# A nanobody against an Mrr domain protein, one mutant at a time

The surface to keep in mind is formed by two helical stretches, the loop between them and a nearby strand. It mixes small and hydrophobic residues with a few polar ones, and it belongs to a bacterial type IV restriction endonuclease Mrr domain-containing protein.

The target sequence: MSSATSNAFELVKLIQRKAPEYLDLLTASTEVEFLVAFDSLLARAVNHLEKNARNLSGLGEEGLTAVLVGVLSMPGLSVTQETNSNGHVDVTVEADHCNPPRIVLGEAKIYSGPAYHIKGMTQLIGRYTTGREGRGLLIVYVQNENISGLTKSLRTRLDTILPLQQSGPTCDCSLKWSFTSRHKHSCGDEVEAVHVMCNLYIG

The starting nanobody: QVQLQESGGGLVQAGGSLRLSCAASGNIYRNYLMGWYRQAPGKEREFVAGILRRITFYADSVKGRFTISRDNAKNTVYLQMNSLKPEDTAVYYCAALHVRTLEQYWGQGTQVTVSS

This is the structural model for those sequences.
Amino acid sequence: MSSATSNAFELVKLIQRKAPEYLDLLTASTEVEFLVAFDSLLARAVNHLEKNARNLSGLGEEGLTAVLVGVLSMPGLSVTQETNSNGHVDVTVEADHCNPPRIVLGEAKIYSGPAYHIKGMTQLIGRYTTGREGRGLLIVYVQNENISGLTKSLRTRLDTILPLQQSGPTCDCSLKWSFTSRHKHSCGDEVEAVHVMCNLYIG
Amino acid sequence: QVQLQESGGGLVQAGGSLRLSCAASGNIYRNYLMGWYRQAPGKEREFVAGILRRITFYADSVKGRFTISRDNAKNTVYLQMNSLKPEDTAVYYCAALHVRTLEQYWGQGTQVTVSS
Repeated sequence: MSSATSNAFELVKLIQRKAPEYLDLLTASTEVEFLVAFDSLLARAVNHLEKNARNLSGLGEEGLTAVLVGVLSMPGLSVTQETNSNGHVDVTVEADHCNPPRIVLGEAKIYSGPAYHIKGMTQLIGRYTTGREGRGLLIVYVQNENISGLTKSLRTRLDTILPLQQSGPTCDCSLKWSFTSRHKHSCGDEVEAVHVMCNLYIG
Repeated sequence: QVQLQESGGGLVQAGGSLRLSCAASGNIYRNYLMGWYRQAPGKEREFVAGILRRITFYADSVKGRFTISRDNAKNTVYLQMNSLKPEDTAVYYCAALHVRTLEQYWGQGTQVTVSS
């Protein structure tokens, strides 16, 4: 026979072995710790979609985002998707066990050139209301070959035109091909957009 | 493994309606994106409609005319096709995509023919 305490301990040990990022997320006590844990989960989710790009063919922005939401969702992390009347796919990530709740805002796009990318940035930055929102993600599904070259060209364009009150050049981040941009917000602080570049090319 | 069986196809006049069914051999509710695809002769298979939990989504060519739904008690997904056009003529396939493994399973297909 086993006790409830023994079963709970074995479950935690299993989670620690299989998904240590999950424990990091649930035990995060600061915004920085939360974002580090979340970034690790996001990187795994992106890589998983990339490895399975062939099975994701034809889904479009809504379908691809539904899969990403499904991969990211877990107890303690609420990930939701909404397609608004203009066809934009909004994503909201909330650590709903936290007080105050930790929130990550998102927009999702299939890459279709720099102008479309900037429209996605406009949509994402428009979701920052008071400036208390944590982080913004522009999730970009790249179905074209040469994501590295596409990303380099995109960053050159953003660094040249500095759209949406961009505060200097884009910066590297730990996610491959991905990068960040900073933008002045009406709250007086800068807000950060993380451009998550997901390689779904099916050669 | 999930086994899928489509039914409900047939011949219908333009402007008419059909409802396709996809019965699954196992529980599809939480872990599968269920979808309908179609393939016309000489064309590549194309996405039609999908459902994952509470989220539904559609190809532009069928928005407003087709509705995907699910009966969890029966492990069955439906595609209600209204205002059918001759260009909707195709073999329709049910597909299940496991959201964690991203493995994909297909039914055998059911023919839909829309006459003018």

Numbering runs sequentially along each chain and follows no antibody scheme. Every structure and every change in binding here was computed, and none was measured.

At the outset, the nanobody's CDR2 lay against target Glu62, Gly63, Ala66 and Gln81, and its framework Phe47 against Gly58 and Leu59. CDR3 met target His48, Leu49, Asn52, Asn55 and Ser73. Each mutant was compared with its parent, the best design up to that point.

## 1. Tyrosine at 57

We began in CDR2, with tyrosine in place of Phe57, whose ring rested against target Glu62 and Gly63. Predicted binding was reduced, and the mutant had no reliable placement on the target. The only addition was a hydroxyl, so this spot may lack room or a partner for one.

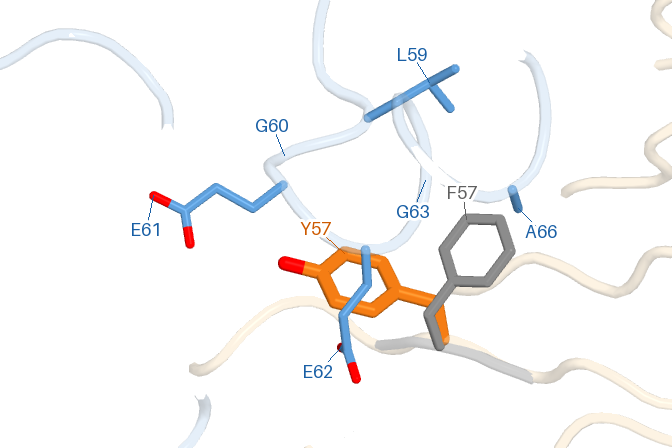
Tyrosine in place of Phe57, laid onto the parent's pose near target Glu62 and Gly63, with the old side chain gray, the new one orange and target residues blue. Here and below, any dashes link polar atoms that lie close in one sampled model; the description keeps to bonds found in a majority of the models.

## 2. Leucine at 57

Next came leucine in place of Phe57, at the same contact with target Glu62 and Gly63. Predicted affinity was lower, and the pose was uncertain. Glycine leaves a helix's backbone exposed, and a flat ring probably covers that surface better than a branched chain.

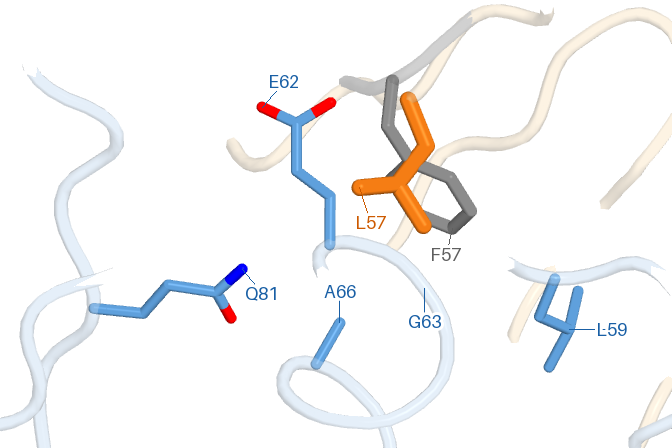
Leucine in place of Phe57, laid onto the parent's pose near target Glu62 and Gly63.

## 3. Asparagine at 101, tyrosine at 103

This CDR3 mutant had asparagine in place of Thr101, which grazed target His48 and Asn52, and tyrosine in place of Glu103, which grazed Asn55. The pair reduced predicted binding and left no dependable pose. Such marginal contacts did not explain the loss, and neither replacement could be singled out.

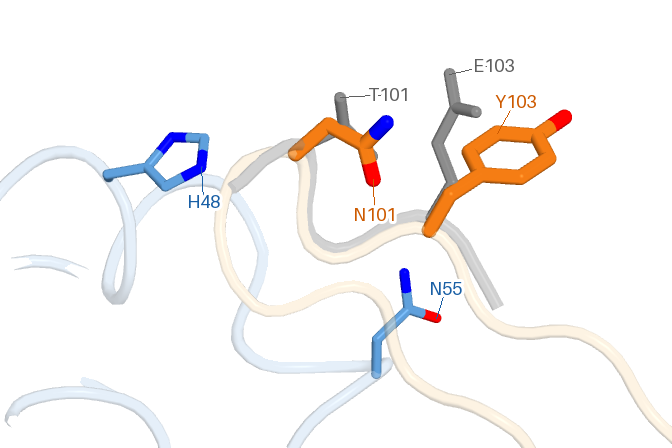
Asparagine in place of Thr101 and tyrosine in place of Glu103, with target His48 and Asn55.

## 4. Lysine at 33

In CDR1, lysine went in place of Leu33, which sat just within reach of target Leu59, Gly63 and Val67. The mutant's predicted affinity was lower, with no convincing complex. A charge is probably costly beside those nonpolar residues, which offer nothing to make up for lost water.

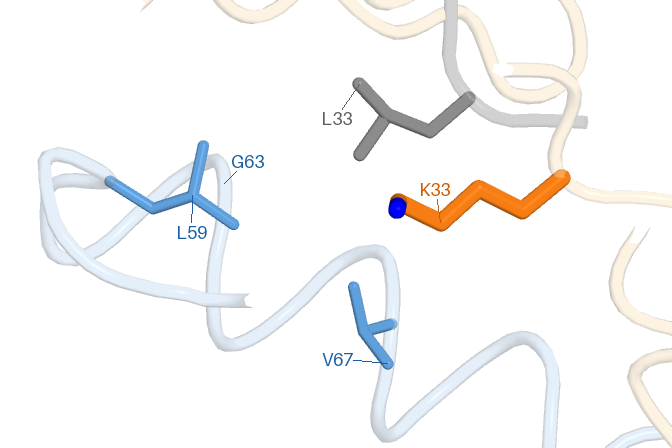
Lysine in place of Leu33, with target Leu59, Gly63 and Val67.

## 5. Leucine at 100

Arg100 in CDR3 hydrogen-bonded through its own backbone to target His48, and also bonded to the backbone of Ser73. With leucine in place of Arg100, predicted binding was essentially unchanged. The Ser73 bond disappeared, while the His48 bond, which needs no particular side chain, survived. The arginine side chain apparently added little, though the parent stayed as it was.

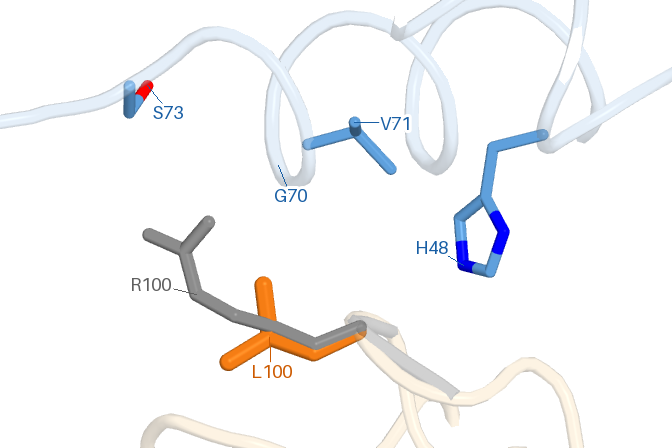
Leucine in place of Arg100, with target His48, Gly70, Val71 and Ser73.

## 6. Serine at 57

Back in CDR2, serine stood in place of Phe57, the ring over target Glu62 and Gly63. Predicted binding was reduced, and the position of the nanobody became doubtful. So small a side chain would presumably leave that stretch of helix uncovered.

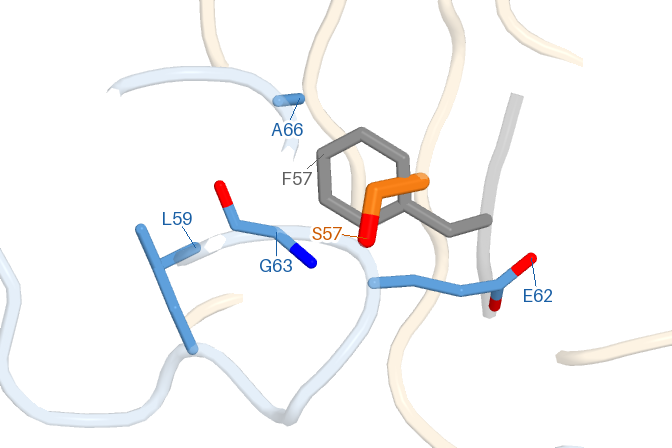
Serine in place of Phe57, with target Leu59, Glu62, Gly63 and Ala66.

## 7. Histidine at 100, tyrosine at 102

Here histidine in place of Arg100, the partner of target His48 and Ser73, came with tyrosine in place of Leu102. That leucine nestled against target His48, Leu49 and Asn52, and its backbone hydrogen-bonded to Asn55. Predicted affinity came out lower, without a trustworthy pose. Position 100 had tolerated leucine, which cast some suspicion on the tyrosine, but histidine was never tested alone.

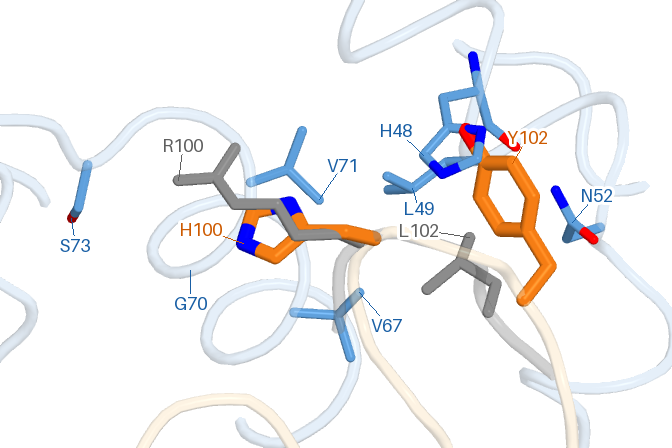
Histidine in place of Arg100 and tyrosine in place of Leu102, laid onto the parent's pose near target His48, Leu49, Asn52 and Ser73.

## 8. Tryptophan at 57

Tryptophan in place of Phe57 brought a larger ring system to target Glu62 and Gly63. Predicted binding was reduced, and no pose could be assigned with confidence. Taken with tyrosine, this suggested that being aromatic was not enough, and that size and shape mattered too.

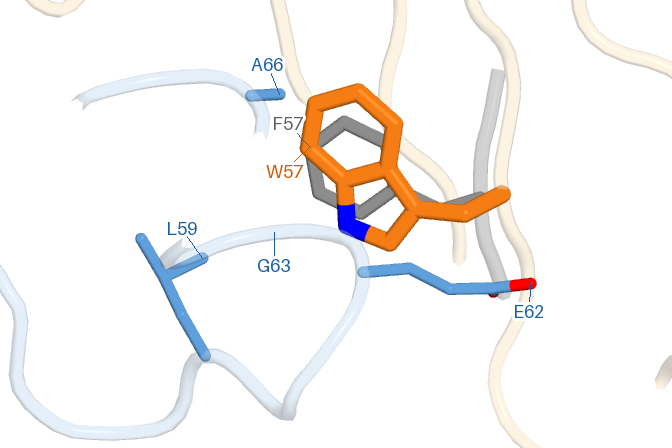
Tryptophan in place of Phe57, with target Leu59, Glu62, Gly63 and Ala66.

## 9. Leucine at 57, histidine at 101

Leucine in place of Phe57, over target Glu62 and Gly63, was now joined by histidine in place of Thr101, at the fringe of His48 and Asn52. This mutant had lower predicted affinity and an unsettled pose. The leucine had done the same alone, so we could say only that histidine did not rescue it.

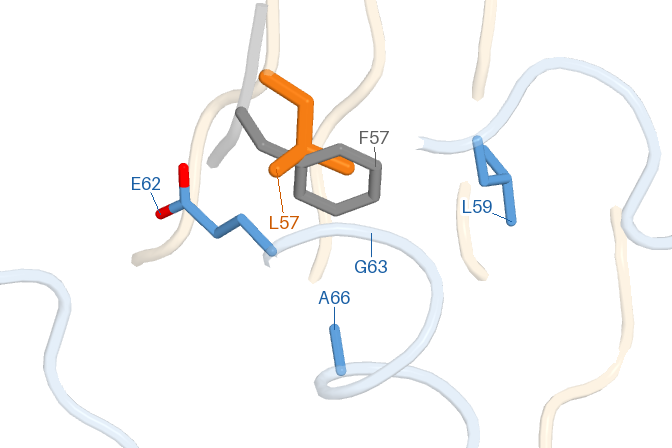
Leucine in place of Phe57, with target Leu59, Glu62, Gly63 and Ala66.

## 10. Tyrosines at 52 and 54

In CDR2, tyrosine went in place of Leu52, which leaned on target Ala66, and another in place of Arg54, which had no lasting target contact. Predicted binding was greatly improved, and this mutant became the parent.

Tyr52 kept Ala66 and extended to Gly70, while Tyr54 made no consistent contact. Those small target residues lie a helical turn apart, plausibly forming a shallow shelf for a ring. That made Tyr52 an attractive explanation, but the gain belonged to the pair.

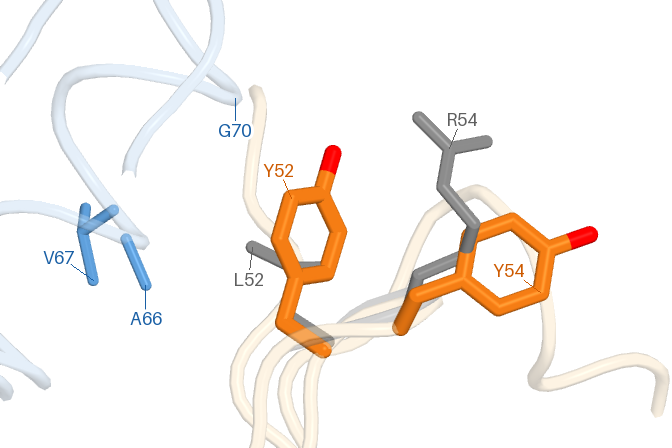
Tyrosines in place of Leu52 and Arg54, with target Ala66, Val67 and Gly70.

## 11. Leucine at 52, serine at 55

Leucine returned in place of Tyr52, which covered target Ala66 and Gly70, along with serine in place of Ile55, which now touched Ala66 and Gln81. Predicted affinity was much lower, and the complex lost its well-defined pose. Both replacements shrank the cover over Ala66, a likely cause, although their shares could not be separated.

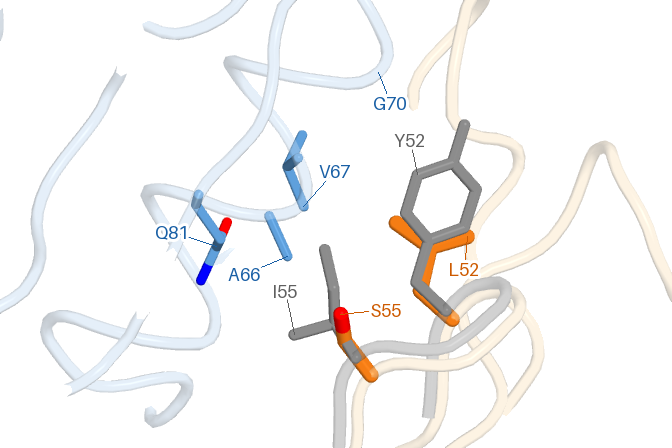
Leucine in place of Tyr52 and serine in place of Ile55, with target Ala66, Gly70 and Gln81.

## 12. Phenylalanine at 102

Phenylalanine in place of Leu102 altered the CDR3 residue that lay against target His48, Leu49 and Asn52 and bonded through its backbone to Asn55. The result was sharply reduced predicted binding. Yet the ring kept all those contacts and added Leu56 and Val67. The contacts did not explain the drop; perhaps the ring fitted with some strain.

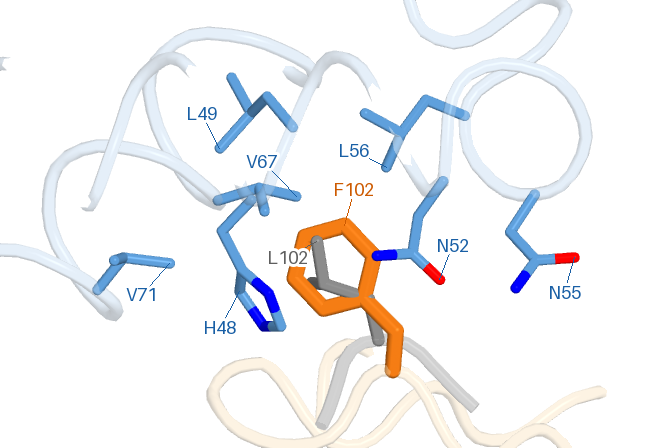
Phenylalanine in place of Leu102, with target His48, Leu49, Asn52, Leu56 and Val67.

## 13. Serine at 102

Serine in place of Leu102 put a small polar group at the same site, among target His48, Leu49, Asn52 and Asn55. Predicted affinity was lower than the parent's.

Ser102 hydrogen-bonded to His48 and retained Asn52 and the backbone bond to Asn55, but lost Leu49. Nearby, the backbone of the nanobody's Val99 gained a bond to target His48, and its Arg100 bonded to the backbone of target Gly70. These bonds apparently could not make up for leucine's hydrophobic fit.

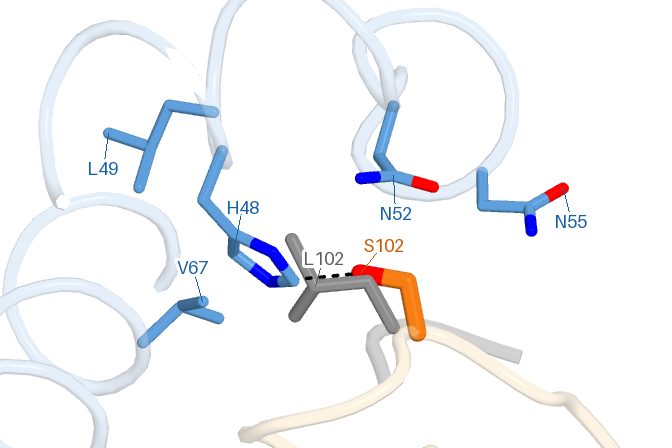
Serine in place of Leu102, with target His48, Leu49, Asn52 and Asn55.

## 14. Asparagine at 57

Asparagine was tried in place of Phe57, which still covered target Glu62 and Gly63. Predicted binding was greatly reduced, and no credible pose emerged. Like the other replacements here, the amide probably could not reproduce the fit of a plain, flat, nonpolar ring.

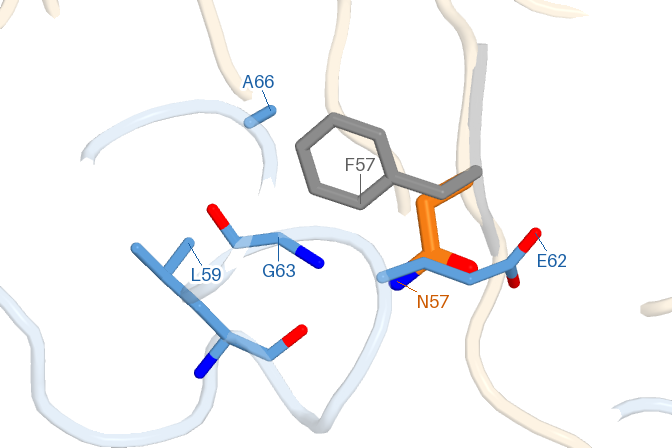
Asparagine in place of Phe57, laid onto the parent's pose near target Glu62 and Gly63.

## 15. Isoleucine at 97

In CDR3, isoleucine went in place of Leu97, which only brushed target Asn55, Leu56 and Val67. Predicted affinity was far lower, with the placement in doubt. The light contacts did not account for this. Isoleucine branches closer to the backbone and may have disturbed the base of the loop.

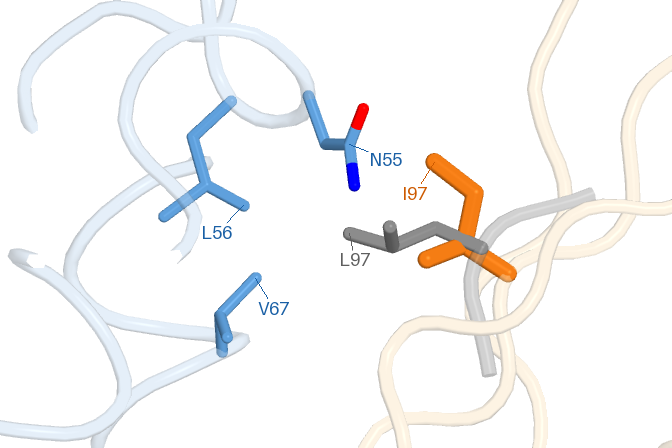
Isoleucine in place of Leu97, with target Asn55, Leu56 and Val67.

## 16. Isoleucine at 99, tryptophan at 102

This mutant combined isoleucine in place of Val99, which touched target Gly70, with tryptophan in place of Leu102, the neighbor of His48, Leu49, Asn52 and Asn55. Together they reduced predicted binding.

Ile99 added target Val67 and a backbone bond to His48. Trp102 reached Leu56 and Val67 but gave up Leu49 and the backbone bond to Asn55. The nanobody's Arg100 traded its bond to target His48 for one to the backbone of Gly70, and its Gln104 bonded to target Asn55. The loop seemed to have settled into a less favorable arrangement, though neither replacement could be blamed alone.

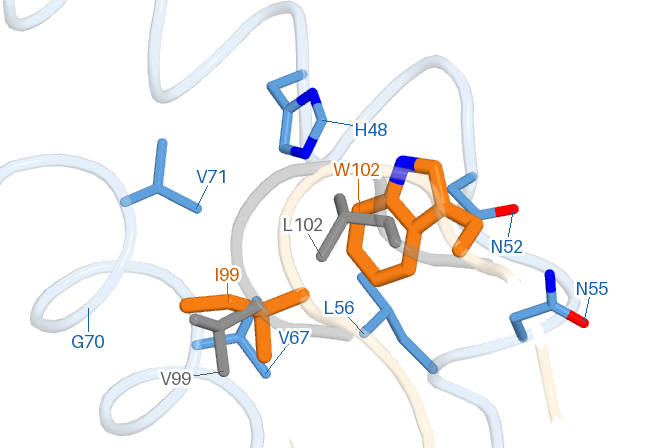
Isoleucine in place of Val99 and tryptophan in place of Leu102, with target His48, Asn55, Leu56, Val67 and Gly70.

## 17. Threonine at 31

In CDR1, threonine stood in place of Asn31, which made no regular contact with the target. Predicted binding was improved, and the replacement was carried forward. Thr31 also stayed clear of the target, but the nanobody's Leu33 now settled against target Ala66, and its Leu97 against Val67. The benefit was probably indirect, through the way the loops sat.

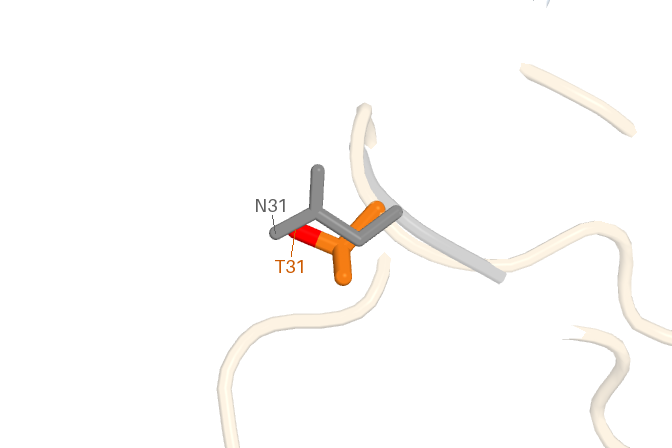
Threonine in place of Asn31, with no target residue close enough to be drawn.

## 18. Leucine at 104

Leucine went in place of Gln104, a CDR3 residue lying against target Asn55. Predicted affinity was higher, and this replacement was kept as well. Leu104 held the same contact, while the nanobody's Leu97 gained target Leu56 and its Leu102 gained Val67. A nonpolar neighbor may have helped those leucines seat against the hydrophobic patch.

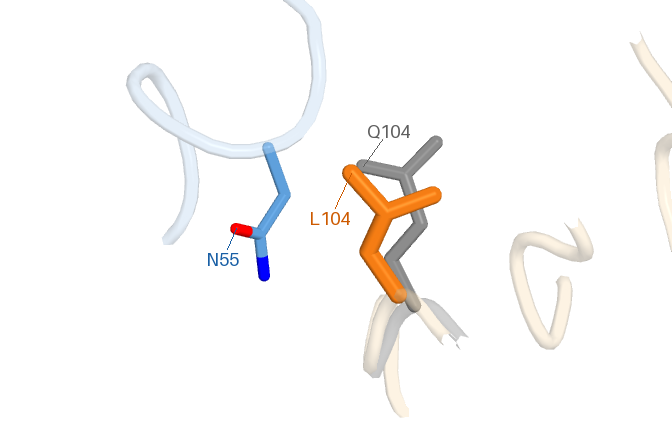
Leucine in place of Gln104, with target Asn55.

## What this target wants

That mutant was the best design overall, carrying Thr31, Tyr52, Tyr54 and Leu104. Its predicted binding was greatly improved over the start, and its interface was modelled with confidence.

The final sequence: QVQLQESGGGLVQAGGSLRLSCAASGNIYRTYLMGWYRQAPGKEREFVAGIYRYITFYADSVKGRFTISRDNAKNTVYLQMNSLKPEDTAVYYCAALHVRTLELYWGQGTQVTVSS

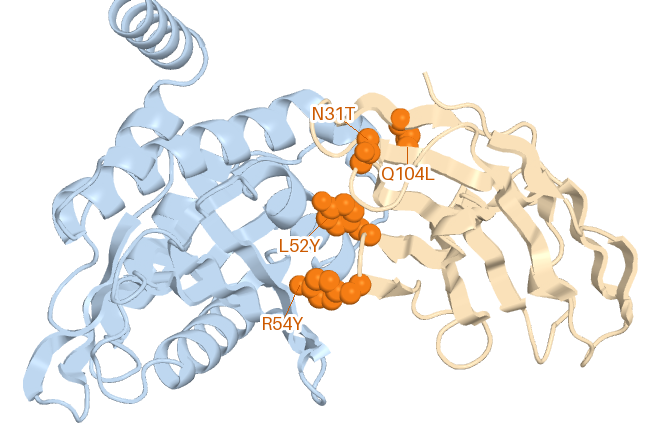
The whole final complex, with the target pale blue, the nanobody pale orange and the side chains that differ from the start as orange spheres.

In CDR2, the predictions favored flat rings over the small residues of the target helix: Phe57 against Leu59, Glu62 and Gly63, and Tyr52 against Ala66 and Gly70. Tyr52 came paired with Tyr54, which in the final model hydrogen-bonded to the backbone of target Gln81. Hydrophobic Ile55 spanned target Ala66 and Gln81, while framework Phe47, never varied, covered Gly58 and Leu59.

In CDR3 they favored leucines: Leu97 against target Leu56, Leu104 against Asn55, and Leu102 among His48, Leu49, Asn52 and Val67. The backbones of positions 100 and 102 supplied hydrogen bonds to target His48 and Asn55, and position 100 accepted either arginine or leucine. Away from the target, threonine was preferred to asparagine at 31.

The predictions argued against every tested substitute for Phe57, lysine at 33, isoleucine at 97, shrinking 52 and 55 together, and either serine or an aromatic ring at 102. Above all, they favored nonpolar side chains of the right shape, and extra contacts or hydrogen bonds did not make up for losing them.